The target is an HMA domain-containing protein from Alphaproteobacteria.

Target sequence: MEDRGVTTMQFLVPDMTCGSCVKHVREAITALDSSATVEADTVERKISVSTTALQADVEKALADDGYPVTAI

Starting antibody Fv, numbered sequentially along each chain: VH: EVQLVESGGGLVQPGRSLRLSCTASGFTLSEYDMDWVRQAPGKGLEWVAEIFDKLDGGHTEYAESVKGRFTISRDDSKSIVYLQMNSLRTEDTALYYCTREHSGTGGKYTVPNMNVWGKGTTVTVSS VL: DIQMTQSPSSVSASVGDRVTITCRASQSISKYLNWYQQKPGKAPKLLIYKANILQSGVPSRFSGSGSGTDFTLTISSLQPEDFASYFCQQVLNDRYTFGGGTKVEME

All structures and binding effects here are model predictions, so experiments might show something different.

## VL Lys50 and Val91

Problem: Following VL Lys50 to Tyr and VL Val91 to His, how does predicted binding compare with the starting parent sequence?

Solution: It is far worse. Lys50 in CDR-L2 forms salt bridges with target Glu27 and Asp65, while the Val91 backbone in CDR-L3 hydrogen-bonds to target His24. The mutant cannot be placed reliably on the target. Losing the charge pairs may contribute, but the two mutations' effects cannot be separated.

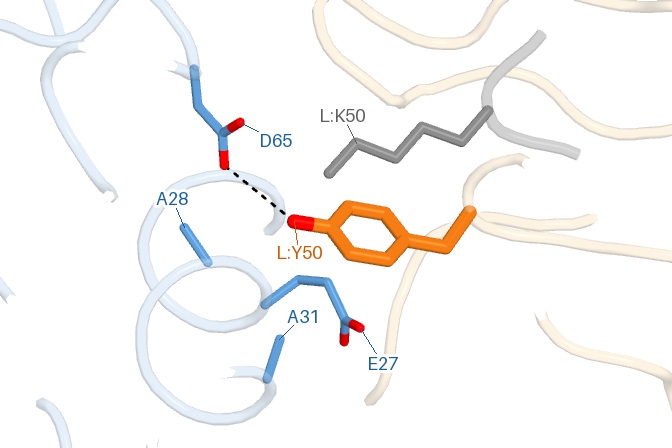
VL Lys50 (gray) to Tyr (orange), with target Glu27, Ala28, Ala31 and Asp65 in blue. Here and below, any dashes link polar atoms that lie close in one sampled model; a bond that most other predictions lack is treated as absent in the text.

## VH His102

Problem: Would VH His102 to Pro make a stronger or weaker predicted binder?

Solution: Stronger, and the mutation joins the parent sequence. Neither residue at this CDR-H3 position touches the target consistently, so contacts do not explain the gain. Proline restricts the backbone and might steady the loop.

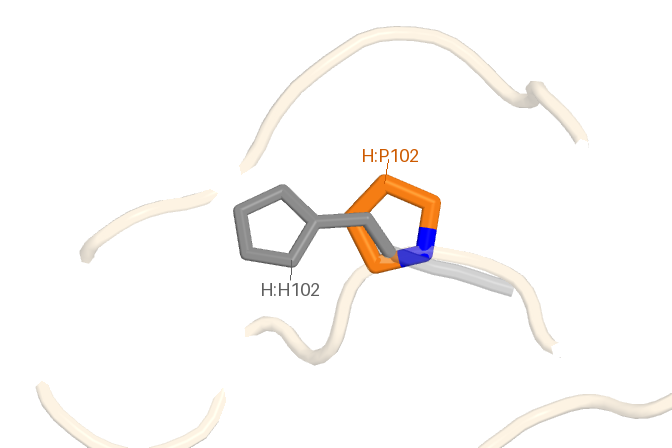
VH His102 to Pro, with no target residue near enough to draw.

## VL Leu92

Problem: Should you worry that VL Leu92 to Ala might wreck binding?

Solution: No, predicted binding improves, and Ala92 is carried forward. A backbone hydrogen bond to target His24 gives way to glancing contacts with target Cys18, Cys21 and His24, and VH Pro112 also leaves His24. These losses do not explain a gain, though a smaller side chain may fit CDR-L3 more easily against the target.

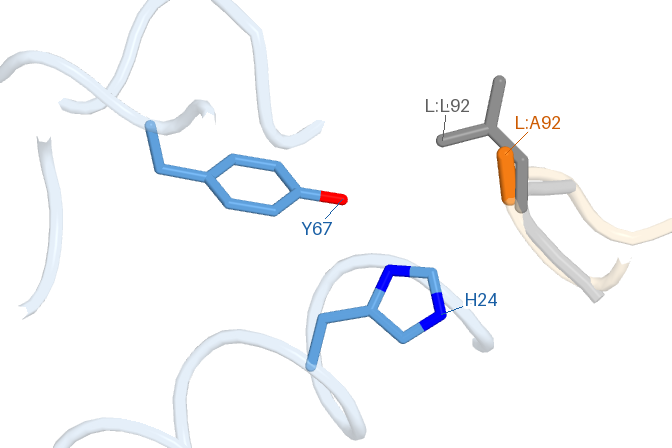
VL Leu92 to Ala, beside target His24 and Tyr67.

## VL Val91

Problem: Rank VL Val91 to Gln against the parent sequence: which is predicted to bind more strongly?

Solution: The parent sequence, which stays. Gln91 keeps the backbone hydrogen bond to target His24, and VH Pro112 regains contact there. However, VL Lys50 and Tyr96 lose their packing against target Glu27 and Ser20, respectively. The longer, polar side chain may disturb its neighbours.

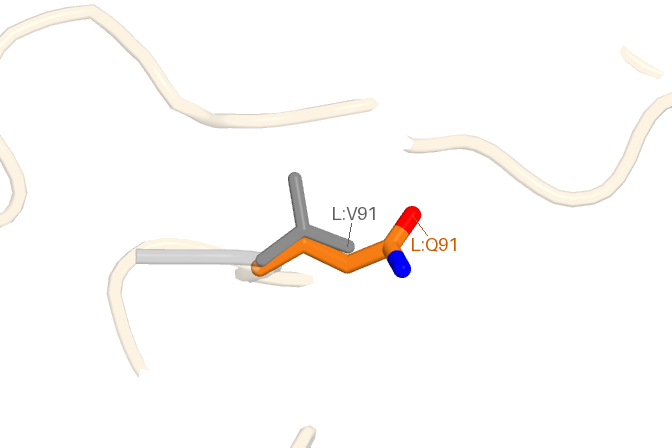
VL Val91 to Gln, with no target residue within drawing range.

## VH Pro112 and VL Asp94

Problem: Would predicted binding be better or worse after VH Pro112 to Asp and VL Asp94 to Phe?

Solution: Much worse, so both are dropped. Pro112 in CDR-H3 rests against target Lys23. Asp94 in CDR-L3 touches target Cys18 and hydrogen-bonds to target Ser20 and the backbone of Gly19 and Ser20. A phenyl ring cannot supply those bonds, but no dependable bound structure emerges, and either mutation could be responsible.

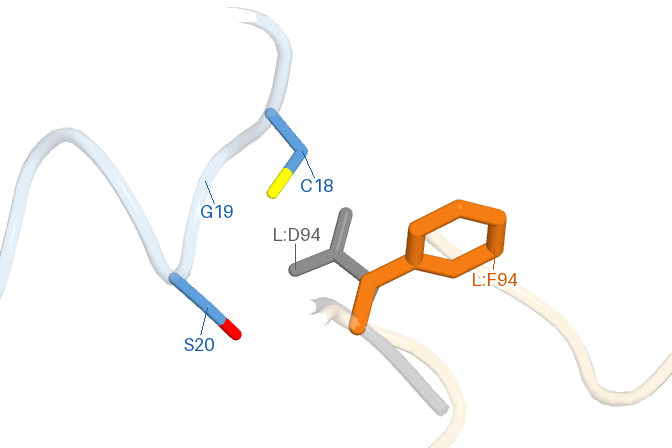
VL Asp94 to Phe, beside target Cys18, Gly19 and Ser20.

## VH Pro112

Problem: Is VH Pro112 to Val likely to hurt the interaction?

Solution: No, predicted binding stays about the same, and proline remains. Valine, also compact and nonpolar, keeps contact with target Lys23 and adds His24, while VH Tyr109 loses target Arg26. The changes may offset each other.

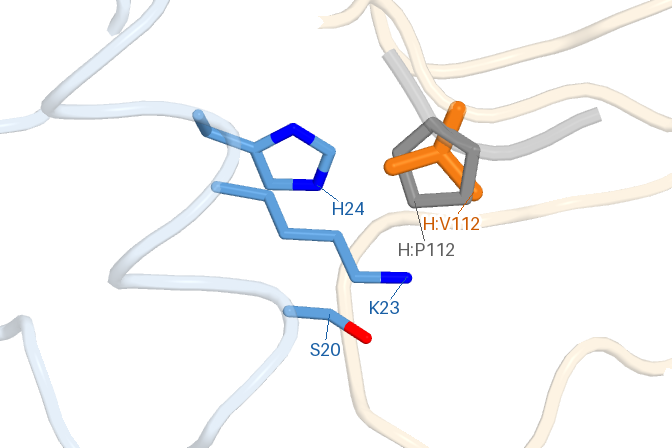
VH Pro112 to Val, with target Ser20, Lys23 and His24.

## VL Ser30

Problem: Following VL Ser30 to Tyr, how does the mutant compare with the parent sequence?

Solution: It is predicted to bind comparably and is not kept. Ser30 in CDR-L1 only grazes target Asp65, whereas tyrosine lies against Asp65 and Gly66. Meanwhile VL Asp94 loses its bond to the target Gly19 backbone, perhaps cancelling any benefit.

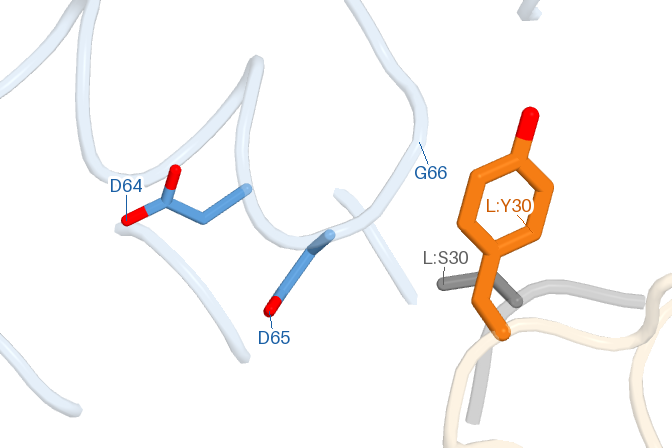
VL Ser30 to Tyr, near target Asp64, Asp65 and Gly66.

## VL Tyr32

Problem: With VL Tyr32 to Ala, would you expect a stronger or weaker binder?

Solution: Far weaker in the prediction, so tyrosine stays. This CDR-L1 residue nestles against target His24 and Tyr67 and hydrogen-bonds to the target Asp65 backbone. Alanine has neither ring nor hydroxyl, which may be why the mutant finds no convincing binding position.

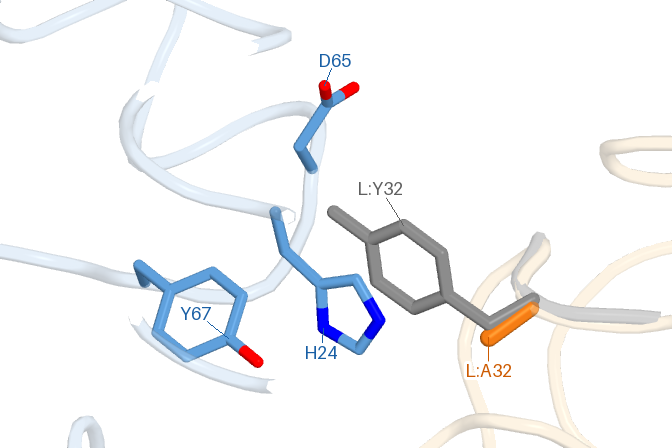
VL Tyr32 to Ala, laid onto the earlier design's pose, with target His24, Asp65 and Tyr67.

## VL Lys50

Problem: Is VL Lys50 to Gly cause for concern?

Solution: Yes, binding is predicted to worsen, and lysine stays. Glycine gives up the salt bridges to target Glu27 and Asp65. VL Lys31 steps in, pairing with Glu27 and touching Asp65, and VH Pro112 regains target His24. Apparently this cannot replace one positive charge bridging both acids.

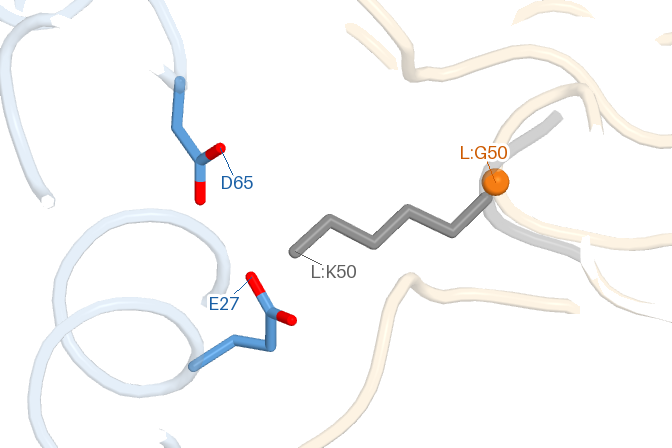
VL Lys50 to Gly, with target Glu27 and Asp65.

## VL Asp94

Problem: Is predicted binding better or worse after VL Asp94 to His?

Solution: Far worse, so aspartate remains. Histidine still touches target Cys18 but loses the hydrogen bonds to target Gly19 and Ser20. New contact between VH Val111 and target His24 does not compensate. A compact carboxylate seems well suited to accepting bonds from backbone amides and serine at this helix's start.

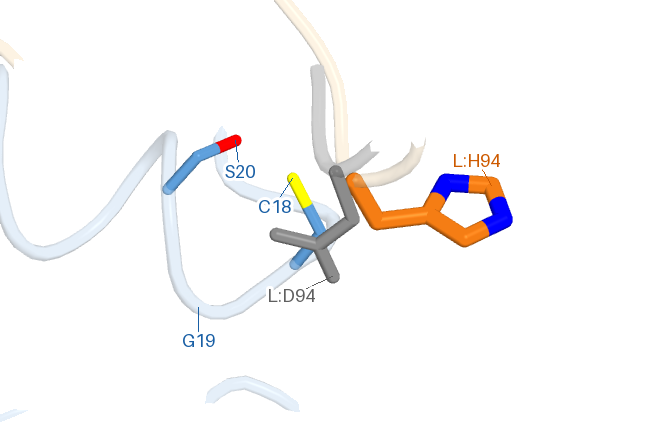
VL Asp94 to His, beside target Cys18, Gly19 and Ser20.

## VL Asn93

Problem: Is VL Asn93 to Met likely to harm the interaction?

Solution: Yes, the predicted loss is large, and the mutant is discarded. Position 93 trades its backbone hydrogen bond to target Ser20 for packing against Cys18. The VL Ala92 backbone picks up Ser20, but VL Lys50 loses its salt bridge to target Asp65. The long, nonpolar side chain may shift how VL sits.

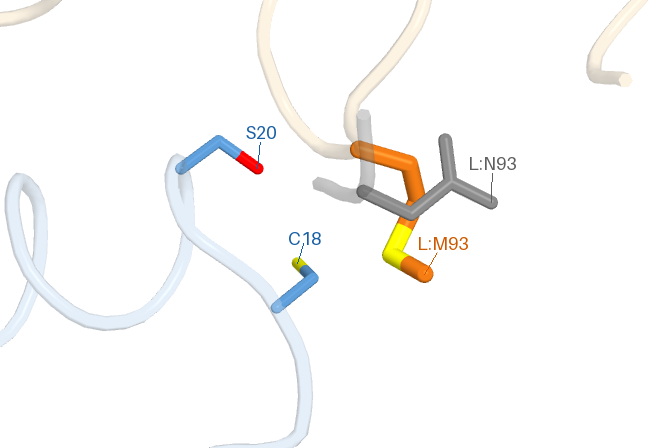
VL Asn93 to Met, with target Cys18 and Ser20.

## VH Glu101 and Thr105

Problem: Following VH Glu101 to Gln and VH Thr105 to Val, how does predicted binding compare with the parent sequence?

Solution: It is better, and both CDR-H3 mutations are carried forward. At 101, a salt bridge to target Lys23 becomes a hydrogen bond. Neither residue at 105 makes lasting target contact, while VH Val111 gains packing against target His24. With VH Asp33 and Glu50 already pairing with Lys23, a third acid may be unnecessary, but neither mutation can be credited alone.

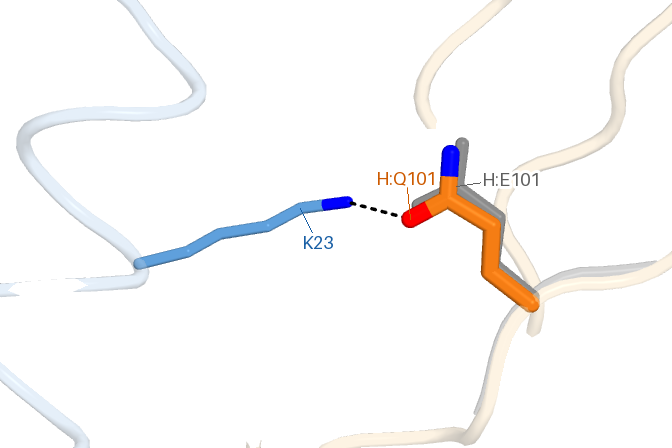
VH Glu101 to Gln, beside target Lys23.

## VL Asn93 revisited

Problem: Would VL Asn93 to Asp give a stronger or weaker predicted binder?

Solution: Neither; it is comparable, and asparagine stays. Aspartate has nearly the same shape and preserves the backbone hydrogen bond to target Ser20. Together with the methionine result, this suggests that being short and polar matters more here than charge.

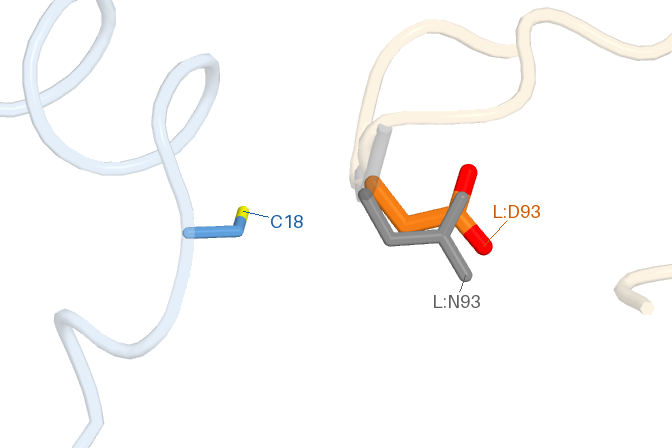
VL Asn93 to Asp, near target Cys18.

## VL Ala92

Problem: Should you worry about VL Ala92 to His?

Solution: Yes, predicted binding weakens, so alanine remains. Both residues brush target Cys18, Cys21, His24 and Tyr67, and histidine adds only a faint touch on Ser20. The contacts explain little, but alanine outperforming both leucine and histidine suggests limited room.

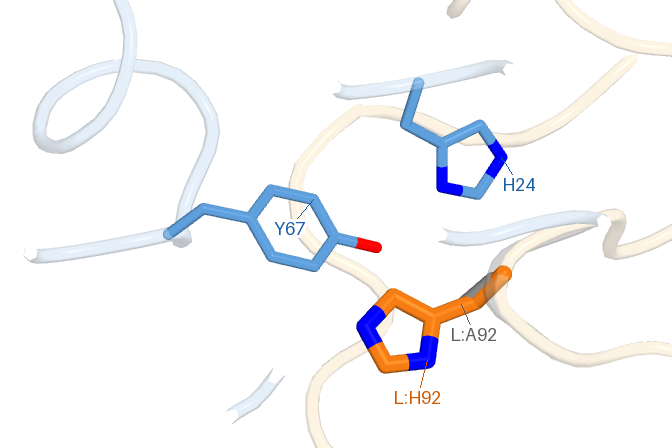
VL Ala92 to His, beside target His24 and Tyr67.

## VH Asp56 and VL Ser30

Problem: Would predicted binding be better or worse after VH Asp56 to Arg and VL Ser30 to Ile?

Solution: Worse, and neither is kept. In CDR-H2, Asp56's salt bridge with target Arg26 is replaced by two positive charges close together. Ser30, which hydrogen-bonds to the target Asp65 backbone in the current parent sequence, gives way to nonpolar packing on that residue. Either change could be costly.

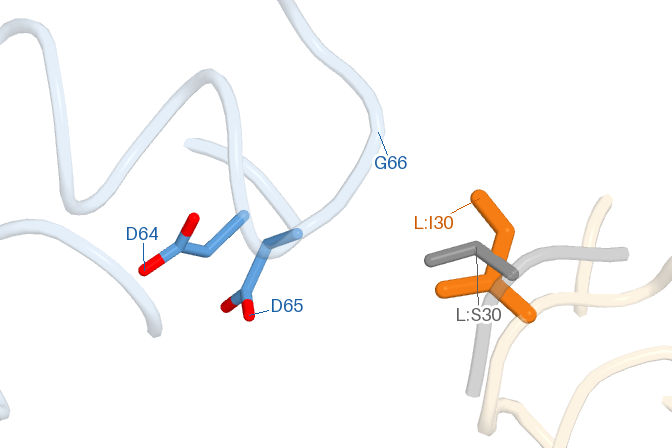
VL Ser30 to Ile, near target Asp64, Asp65 and Gly66.

## VH Asp56 and VL Val91

Problem: Rank the mutant carrying VH Asp56 to Arg and VL Val91 to Arg against the parent sequence: which is predicted to bind more strongly?

Solution: The parent sequence, by a wide margin, so it stays. The salt bridge to target Arg26 disappears, and both arginines lie near target Lys23, where repulsion is likely. Arg91 retains the backbone bond to target His24, but VH Phe52 and Val111 lose their packing against Lys23 and His24, respectively.

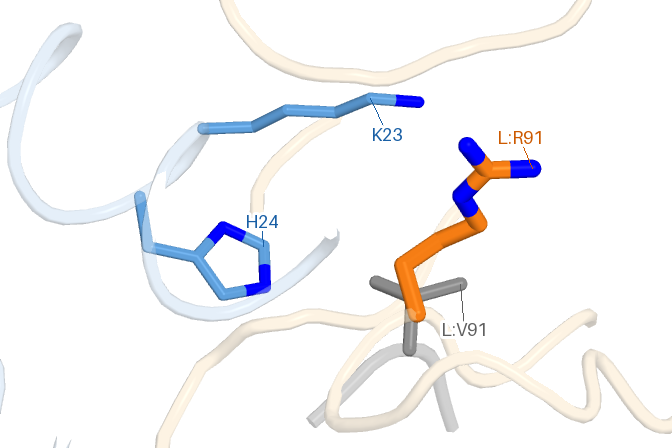
VL Val91 to Arg, with target Lys23 and His24.

## VL Tyr96

Problem: Does VL Tyr96 to His make predicted binding better or worse?

Solution: Neither; it is similar, and tyrosine stays. Histidine preserves this CDR-L3 hydrogen bond to target Ser20, while VH Pro112 takes over the packing there. VH Glu50 and Asp56 lose their salt bridges to target Lys23 and Arg26, so the contacts do not fully explain the tie.

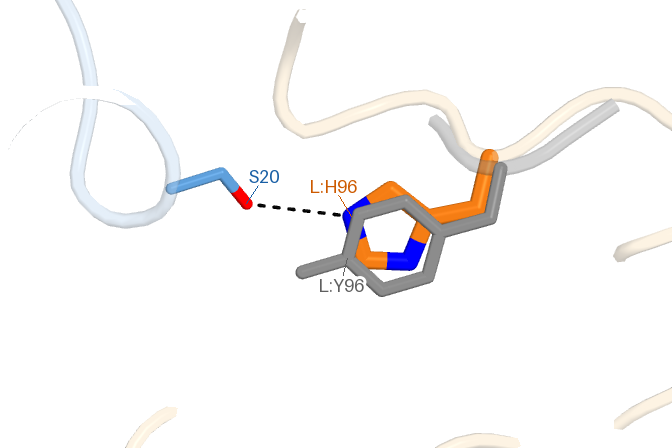
VL Tyr96 to His, beside target Ser20.

## VH Asp56

Problem: Is VH Asp56 to Arg alone likely to hurt the interaction?

Solution: Yes, predicted binding is worse, and aspartate remains. A salt bridge with target Arg26 again becomes a meeting of like charges. This could account for the loss alongside VL Ser30 to Ile, while the larger loss alongside VL Val91 to Arg suggests that Arg91 does additional harm.

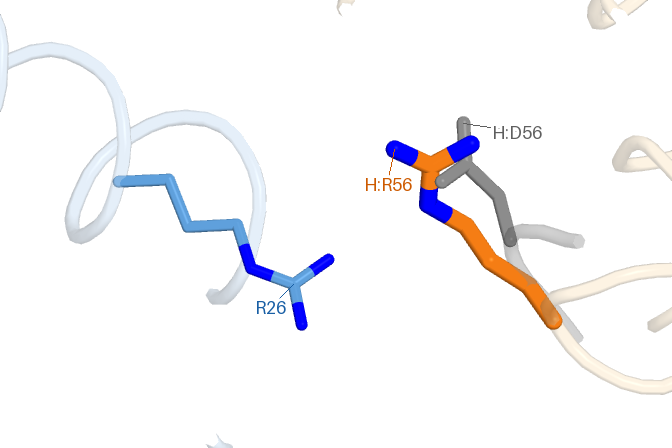
VH Asp56 to Arg, beside target Arg26.

## What the predictions favor

The best design carries VH Glu101 to Gln, His102 to Pro and Thr105 to Val, plus VL Leu92 to Ala. It is predicted to bind far better than the start, with moderate confidence in its modelled interface.

Final sequence: VH: EVQLVESGGGLVQPGRSLRLSCTASGFTLSEYDMDWVRQAPGKGLEWVAEIFDKLDGGHTEYAESVKGRFTISRDDSKSIVYLQMNSLRTEDTALYYCTRQPSGVGGKYTVPNMNVWGKGTTVTVSS VL: DIQMTQSPSSVSASVGDRVTITCRASQSISKYLNWYQQKPGKAPKLLIYKANILQSGVPSRFSGSGSGTDFTLTISSLQPEDFASYFCQQVANDRYTFGGGTKVEME

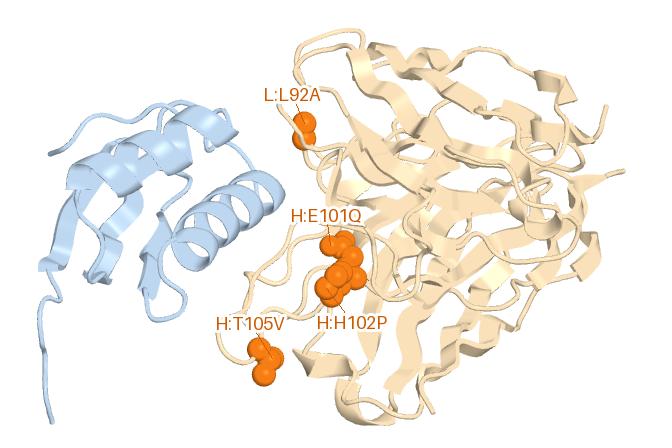
The final complex, with the target pale blue, the binder pale orange and side chains that differ from the start as orange spheres.

The predictions favor complementary charges: VH Asp33 and Glu50 at target Lys23, VH Asp56 at target Arg26, and VL Lys50 between target Glu27 and Asp65. Neutral VH Gln101 also suits Lys23, at least alongside VH Val105.

Aromatic packing comes from VL Tyr32 against target His24 and Tyr67, with VH Phe52 and Tyr109 along the target helix from Gly19 to Thr30. Compact, nonpolar VH Val111 and Pro112 cover target His24 and Lys23, while proline is favored at VH 102 without steady contact.

Around target Gly19 and Ser20, the predictions favor VL Asp94, a short polar residue at VL 93 and a hydrogen-bonding ring at VL 96. They argue against enlarging VL Val91 or Ala92, stripping the side chains from VL Tyr32 or Lys50, replacing VL Asp94 with a ring, and placing positive charge near target Lys23 or Arg26.